Our target was an internalin G-like protein from Hathewaya histolytica, possibly a single domain of it.

Target sequence: MDWRYIENAKLKEFNFISKKIIDNDITVYTKMPNLEILQFPSNFYTTEQITWLVAKLPNVRGYALRPYIYFERKNGDEFASTLICGKRKPFIYHVDDKQKRRIQRCILKFNDLVDKYRNNPTIIPPT

We began with an antibody Fv: VH: QVQLQQSGAELVKPGASVKISCKASGYTFTYFYINWVKQRPGKGLEWIGQIDAGNGDTNYNGKFKGKATLTADKSSSTAYMQFSSLTSEDSAVYFCARADPLNPRYFDYWGQGTTLTVSS VL: DIQMTQTTSSLSASLGDRVSISCRASQDVVAILNWYQQKPDGTVKLLIHYVRLRQSGVPSRFSGSGFGTDYSLTITNLEQEDIATYFCQQAYDKPFTFGAGTKLEIK

Predicted structure:
């Protein structure tokens, strides 16, 4: 799919699940004045791209527009688990303090990047 | 602009029932959760439960399960919390608060609070 | 249930000061830790979620920090409008739980 043809579209929700969409221009979403929901696979964009989107689209909701996705324990599970959002980011079981600290470092890095993009609006968008 | 407007203060007798309302405006009511929170002086804030305004699904703090009943009316964009068999321990300020199901770990907008006084 | 402890129930500070409000969890809450402000009129608003992420419209003089079980909210350059009670909240595990609050007065 070519994102260039959806600029200024009046969509309220944009959702895709395919890794075969190849246009890397995340700025297209800032040109959708009615956008309320943006959905994509949690591993589609890099942490830098996700944090830029969070900084620039404060009123847009999305499942992957956060540092991680937490999964509560289900019947028979020994541990809760966390999927870190971002390209090539891990799925982590909450087995011990080491893994919990690993998750917390990812959250802090995510937060630092959001602050960076909020405080420096002229930074070139990550590709 | 997102607003949650709660019903007015209630003075009720022990053993009675009360129904507190929370009317939403400025957003699509059925896309969000409504949470309910109890505030007693010195006891801080207690989460009562949440309701999915779109499908009616509820999740309760075990302390309040069987005591509080959460409902939502889509046509009026209003969430309700009903208590029955009230005691003096139920005297508190009660808040409704919105959460996004796509990021449900914080409450982004709160109602103004409803004071409930249970006295004989 | 995860207990949230704010050991300081009230603080007094001067305009322009820096203050920090502490919050401790009974177990690791994996940075799912939020801060709310309740004004004297009773109104509540979200200040910060996920330890450090400020809500839109919250001044940069509010900042959060913490790791594991120990968290804090820092307010710099105190202004009159900062008179409020501040609550921490964990949302790692249900039931969601709050600290008892820290009341800030400016004198």
């Amino acid at each position: 799919m070519d994102w260039r043809y959806i600029e200024n579209a009046k969509l309220k929700e944009f959702n895709f699940i395919s890794k075969k969409i190849i246009d890397n221009d995340i700025t297209v979403y800032t040109k959708m004045p009615n956008l309320e929901i943006l959905q994509f696979p949690s591993n589609f964009y890099t942490t830098e791209q996700i944090t830029w989107l969070v900084a620039k689209l404060p009123n847009v909701r999305g499942y992957a527009l956060r540092p991680y996705i937490y999964f509560e324990r289900k019947n028979g599970d020994e541990f809760a688990s966390t999927l870190i959002c971002g390209k090539r980011k891990p799925f982590i079981y909450h087995v011990d303090d080491k893994q919990k600290r690993r998750i917390q470092r990812c959250i802090l890095k995510f937060n630092d990047l959001v602050d960076k993009y909020r405080n420096n609006p002229t930074i070139i968008p990550p590709t | 602009q997102v607003q949650l407007q709660q019903s007015g203060a209630e003075l009720v007798k022990p053993g009675a029932s009360v129904k507190i309302s929370c009317k939403a405006s400025g957003y699509t009511f059925t896309y969000f959760y409504i949470n309910w929170v109890k505030q007693r002086p010195g006891k801080g804030l207690e989460w009562i439960g949440q309701i999915d305004a779109g499908n009616g699904d509820t999740n309760y703090n075990g302390k309040f399960k069987g005591k509080a009943t959460l409902t939502a009316d889509k046509s009026s964009s209003t969430a309700y919390m009903q208590f029955s068999s009230l005691t003096s321990e139920d005297s508190a300020v009660y808040f409704c608060a919105r959460a996004d199901p796509l990021n449900p770990r914080y409450f982004d907008y709160w109602g103004q609070g409803t004071t409930l006084t249970v006295s004989s | 249930d995860i207990q949230m402890t704010q050991t300081t129930s009230s603080l007094s500070a001067s305009l322009g000061d820096r203050v920090s409000i502490s919050c401790r969890a009974s177990q690791d809450v994996v940075a799912i830790l939020n801060w709310y402000q309740q004004k004297p009129d009773g109104t509540v608003k979200l200040l910060i979620h996920y330890v450090r992420l400020r809500q839109s419209g919250v001044p940069s003089r509010f900042s959060g920090s913490g790791f594991g079980t120990d968290y804090s909210l820092t307010i710099t350059n105190l202004e009159q409008e900062d008179i409020a009670t501040y609550f921490c909240q964990q949302a790692y595990d249900k039931p969601f739980t709050f600290g008892a609050g820290t009341k800030l007065e400016i004198k």

The site ran from the target's loop residues Arg61 and Arg66, across strand residues Tyr68 and Tyr70, to a helical stretch from Lys100 to Arg118. Numbering was sequential along each chain, not by an antibody scheme. Every structure and outcome came from computation, and nothing was measured by experiment.

## Round 1

We started with light-chain I32P, Y50H and Y92R, and the variant showed poorer predicted binding. The original side chains had rested against the target's Tyr68, Pro67, and Tyr70 and His94, respectively. The variant could not be placed reliably, so no single replacement could be blamed. We kept the starting design.

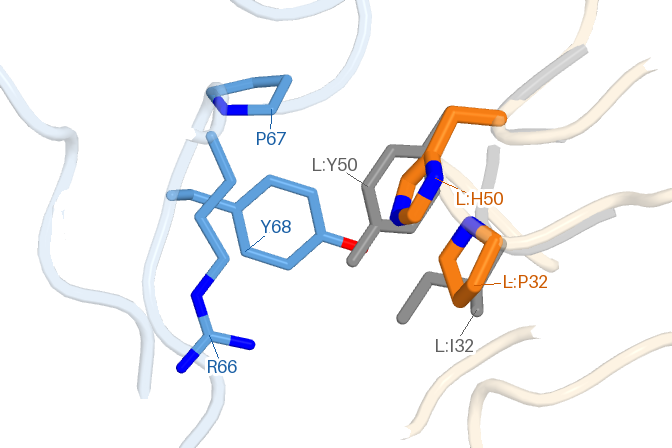
Light-chain Y50H and I32P are laid onto the earlier pose, with old side chains gray, new ones orange, and target Arg66, Pro67 and Tyr68 blue. The close-ups each come from a single predicted structure, whose polar contacts are dashed; the discussion ignores those that don't recur across predictions.

## Round 2

After heavy-chain F32L and P101V, predicted affinity was essentially unchanged. Leu32 gave up the phenylalanine's contact with target Arg61, which position 101 only grazed either way. Contacts gained elsewhere, including a backbone hydrogen bond to target Arg66, may have compensated. Neither replacement was kept.

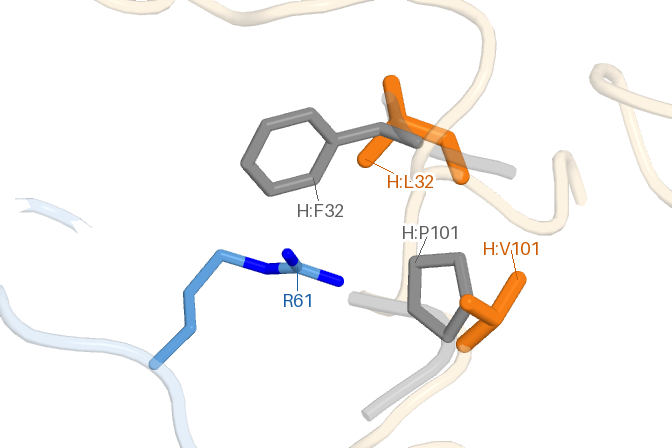
Heavy-chain P101V and F32L appear beside target Arg61.

## Round 3

As for heavy-chain L102F and N103D with light-chain L53A, the binder ended up binding better in the prediction. Leu102 had touched target Arg61 and Gly62; the larger ring also reached Ile37, Gln39 and Tyr63, and a backbone hydrogen bond to Arg66 appeared. Asp103 added a salt bridge to that arginine, while Ala53 lost contact with target Val114.

Broader packing and charge pairing plausibly helped, though their shares could not be separated. This became the best design so far.

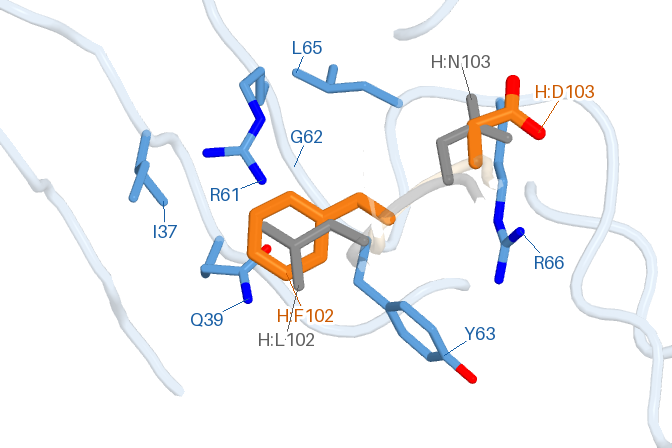
Heavy-chain L102F and N103D appear with target Ile37, Gln39, Arg61, Tyr63 and Arg66.

## Round 4

Introduced into the best design so far, light-chain I32R produced a large loss in predicted binding. Isoleucine had lain against target Tyr68. Arginine kept that contact and added hydrogen bonds to target Tyr68 and Thr82, but fitting a long, charged side chain there probably cost more than they repaid. We discarded it.

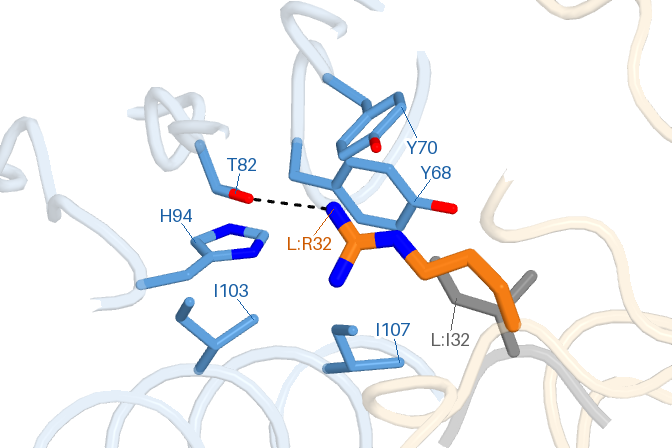
Light-chain I32R appears among target Tyr68, Tyr70, Thr82 and Ile107.

## Round 5

The variant with light-chain D28G and A53Y was compared with the best design so far, and its modelled binding was judged worse. Tyr53 reached beyond target Asn111 to Val114 and Arg118. Gly28, however, lost the aspartate's hydrogen bond to target Gln104 and most of its contact with Lys100. Those losses, or a floppier loop, may have outweighed the gain. Both replacements were dropped.

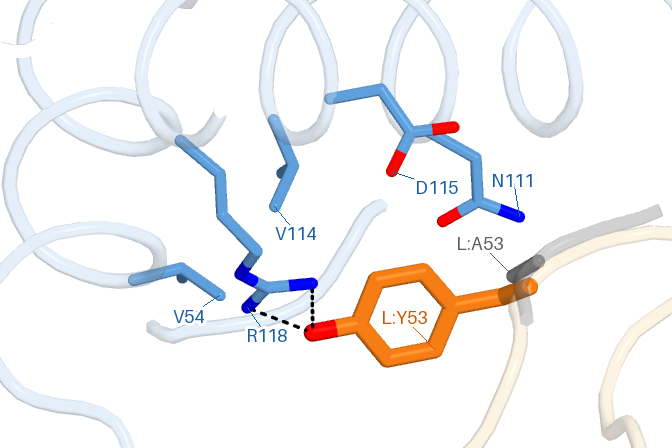
Light-chain A53Y appears with target Asn111, Val114 and Arg118.

## Round 6

Heavy-chain D103E and R105K with light-chain Y92L led to a large predicted affinity loss. Previously, Asp103 and Arg105 had formed salt bridges to target Arg66 and Glu72, and Tyr92 had hydrogen-bonded to target His94. Although both charges were preserved, no trustworthy complex emerged to explain the loss, and we set the variant aside.

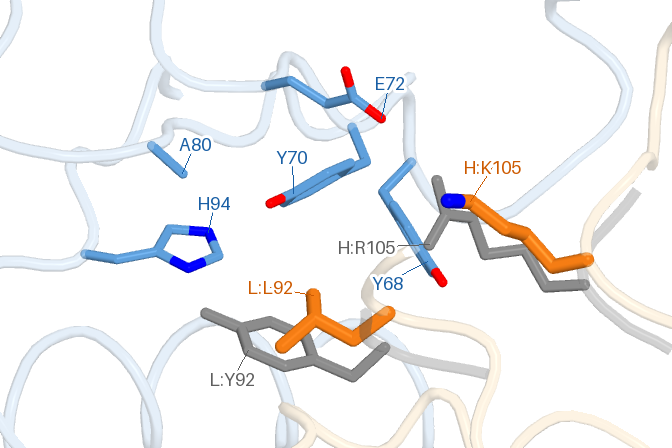
Light-chain Y92L and heavy-chain R105K appear with target Tyr70, Glu72 and His94.

## Round 7

The heavy-chain F32N variant showed poorer predicted binding and was dropped. The ring had lain against target Arg61, whereas asparagine hardly reached it. Heavy-chain Tyr31 and Asp100 also lost their bonds to that arginine, although heavy-chain Asp108 gained a salt bridge. Since leucine had been tolerated in round 2, nonpolar bulk may have mattered more than aromaticity.

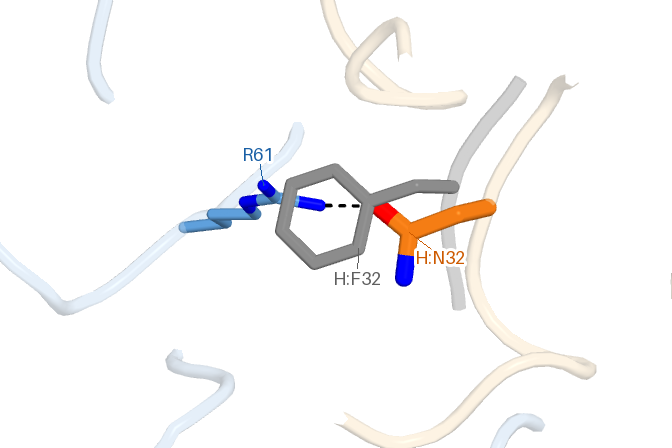
Heavy-chain F32N appears beside target Arg61.

## Round 8

After heavy-chain R105K and light-chain R54L, computed affinity stayed about the same. Lys105 lost the salt bridge to target Glu72 and only brushed Tyr70, suggesting that the bridge was dispensable here. Position 54 made little contact before or after. We stayed with the round 3 design.

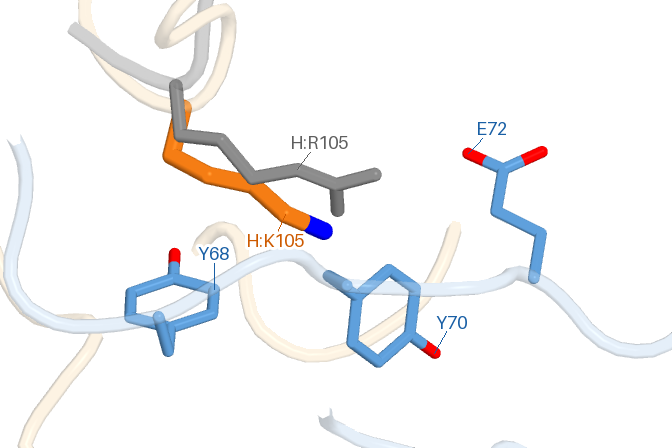
Heavy-chain R105K appears with target Tyr68, Tyr70 and Glu72.

## Round 9

As for heavy-chain F102P with light-chain I32Y, the binder ended up with weaker predicted binding. Tyr32 added contacts with target Tyr70 and Thr82. Pro102, though, let go of target Ile37, Gln39, Arg61 and Gly62 and lost the backbone hydrogen bond to Arg66. Proline's small ring and missing amide hydrogen offered a likely explanation, but the tyrosine could also have contributed. Neither was kept.

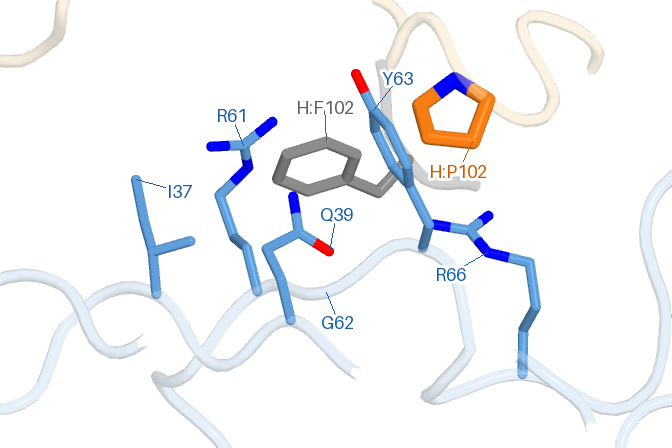
Heavy-chain F102P appears with target Ile37, Gln39, Arg61, Tyr63 and Arg66.

## Round 10

Introduced alone, heavy-chain F102W produced a gain in predicted binding. Tryptophan touched the same target residues as phenylalanine and kept the backbone hydrogen bond, so its broader ring probably filled the space more fully. Elsewhere, light-chain Arg54 gained a backbone hydrogen bond to target Arg118, while heavy-chain Asp103 lost its salt bridge. We carried Trp102 forward.

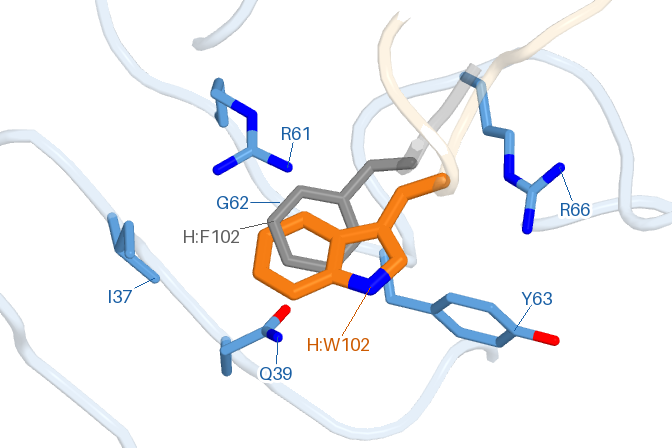
Heavy-chain F102W appears among target Ile37, Gln39, Arg61, Gly62 and Tyr63.

## Round 11

Heavy-chain Y31F and D103N with light-chain Y92G were weighed against the best design so far, and modelled binding was judged far worse. The old residues had engaged target Arg61, Arg66 and His94, respectively; the variant had no dependable placement and was rejected. For a third time, that had accompanied the removal of light-chain Tyr92, though always alongside other replacements.

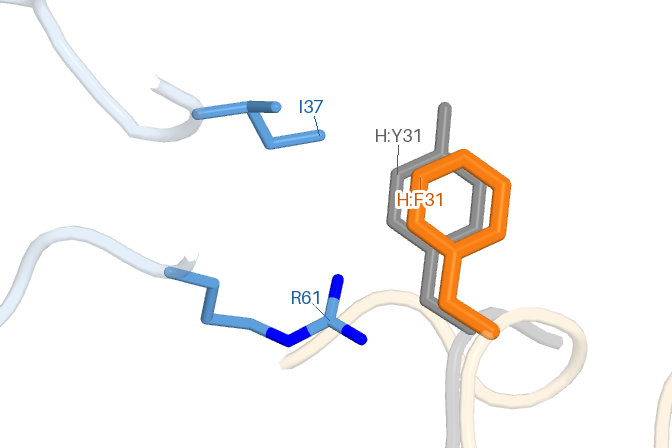
Heavy-chain Y31F appears with target Ile37 and Arg61.

## Round 12

Heavy-chain W102Y, P104S and R105H brought a steep fall in predicted affinity. Tyr102 hydrogen-bonded to target Gln39 but no longer covered Ile37. Ser104 lost a faint contact with target Arg66, and His105 stayed on target Tyr70 without the bridge to Glu72. Light-chain bonds to the target helix also vanished, suggesting a disturbance beyond the edited loop. We kept none of them.

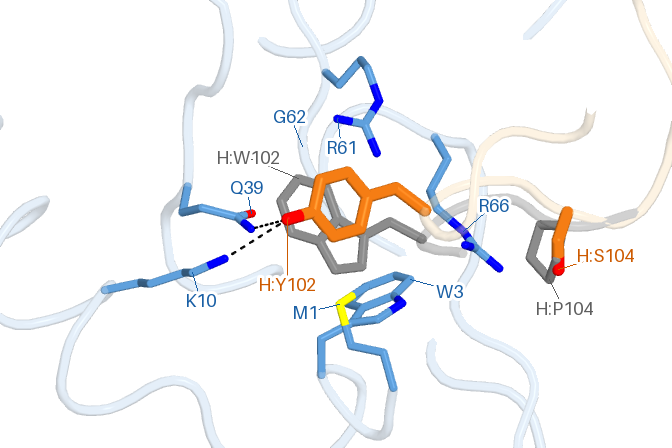
Heavy-chain W102Y and P104S appear with target Gln39, Arg61, Gly62 and Arg66.

## Round 13

The variant with heavy-chain D100Q and light-chain I32F showed much poorer predicted binding. Gln100 traded a salt bridge with target Arg61 for a hydrogen bond and packing. Phe32 extended from target Tyr68 to Tyr70, while light-chain Tyr50 lost contact with target Pro67 and Ile107. Lost charge pairing, crowding or both could have been responsible, and the pair was discarded.

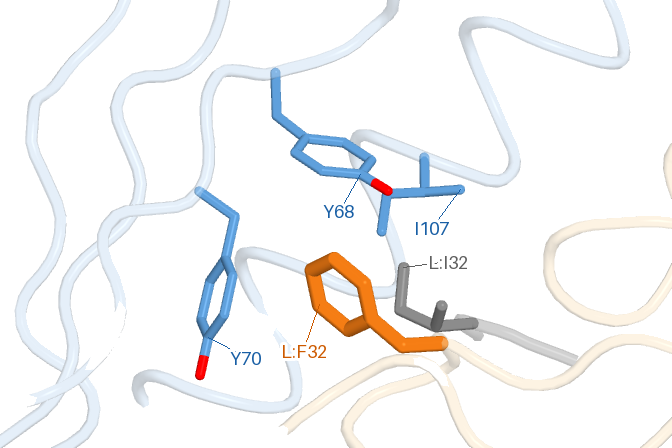
Light-chain I32F appears with target Tyr68, Tyr70 and Ile107.

## Round 14

After light-chain V30Y and Y50W, expected affinity was sharply reduced. Val30 had nestled against target Lys100, Ile103 and Gln104, while Tyr50 had touched target Pro67, Tyr68 and Ile107 and hydrogen-bonded to Tyr68. The larger side chains may not have fitted, but without a credible pose that remained a guess. Neither went forward.

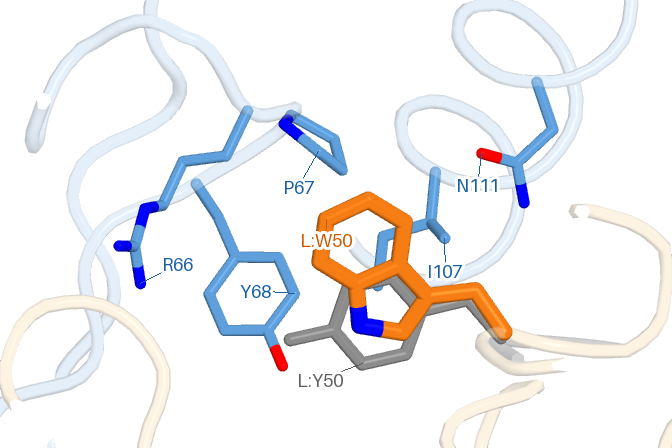
Light-chain Y50W appears with target Pro67, Tyr68, Ile107 and Asn111.

## Round 15

As for heavy-chain P101F and R105P, the binder was predicted to bind far worse. Position 101 still only skimmed target Arg61. Pro105 lost target Tyr70 and Glu72, and light-chain Tyr50 came away from target Pro67 and Tyr68. Because lysine had been tolerated at 105 with little contact, a distorted loop seemed likelier than the missing bridge alone. We kept the round 10 design.

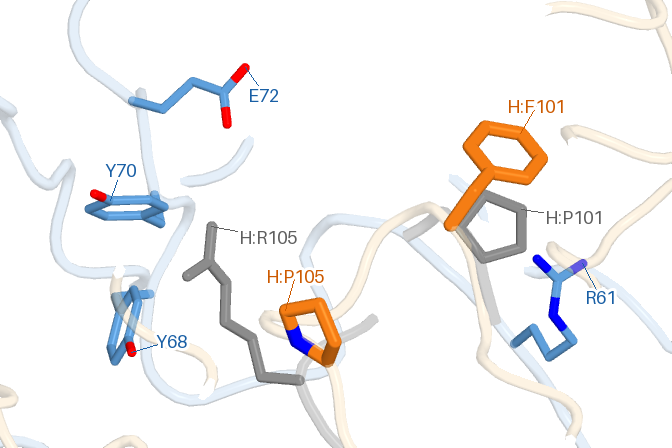
Heavy-chain R105P and P101F appear with target Arg61, Tyr68, Tyr70 and Glu72.

## Round 16

Introduced into the best design so far, heavy-chain P101F and light-chain R52N produced a gain in predicted binding, and both were kept. Where proline had grazed target Arg61, Phe101 now lay against target Arg4 and Tyr5. Asn52 exchanged a salt bridge with target Asp112 for hydrogen bonds to Asn111, Asp112 and the Leu108 backbone, apparently a good fit for a short amide.

Either replacement could have driven the gain. The result also pointed to R105P as the likelier problem in round 15.

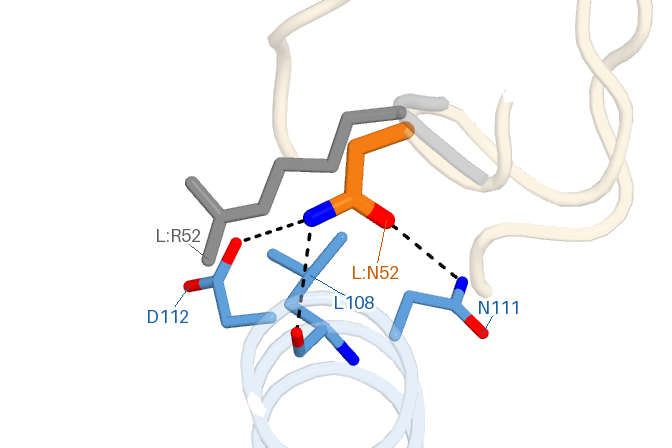
Light-chain R52N appears with target Leu108, Asn111 and Asp112.

## The design and its lessons

The overall best came from round 16 and was predicted to bind far better than the start. It carried heavy-chain P101F, L102W and N103D and light-chain R52N and L53A.

Final sequence: VH: QVQLQQSGAELVKPGASVKISCKASGYTFTYFYINWVKQRPGKGLEWIGQIDAGNGDTNYNGKFKGKATLTADKSSSTAYMQFSSLTSEDSAVYFCARADFWDPRYFDYWGQGTTLTVSS VL: DIQMTQTTSSLSASLGDRVSISCRASQDVVAILNWYQQKPDGTVKLLIHYVNARQSGVPSRFSGSGFGTDYSLTITNLEQEDIATYFCQQAYDKPFTFGAGTKLEIK

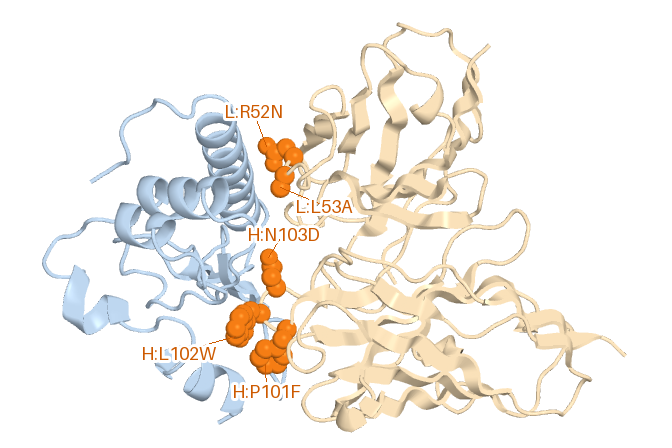
The whole complex shows the target in pale blue and the binder in pale orange, with side chains that differ from the start as orange spheres.

So what did this target want? On the heavy chain, the predictions favored a large aromatic at 102 against target Ile37, Gln39 and Arg61 to Tyr63; tryptophan there was the only gain isolated to one replacement. Around target Arg61 they favored a nonpolar residue at heavy-chain 32 and probably an acid at 100. Heavy-chain Phe101 and Asp103, facing target Tyr5 and Arg66, belonged to improved combinations.

On the light chain, the predictions favored compact hydrophobic residues at 30 and 32, aspartate at 28, a short amide at 52, and tyrosines at 50 and 92 beside target Tyr68 and Tyr70, although most of that evidence came from grouped replacements.

They argued against arginine at light-chain 32 and asparagine at heavy-chain 32 and, less directly, against rings at light-chain 30 or 32, proline at heavy-chain 102 or 105, and giving up either of those light-chain tyrosines.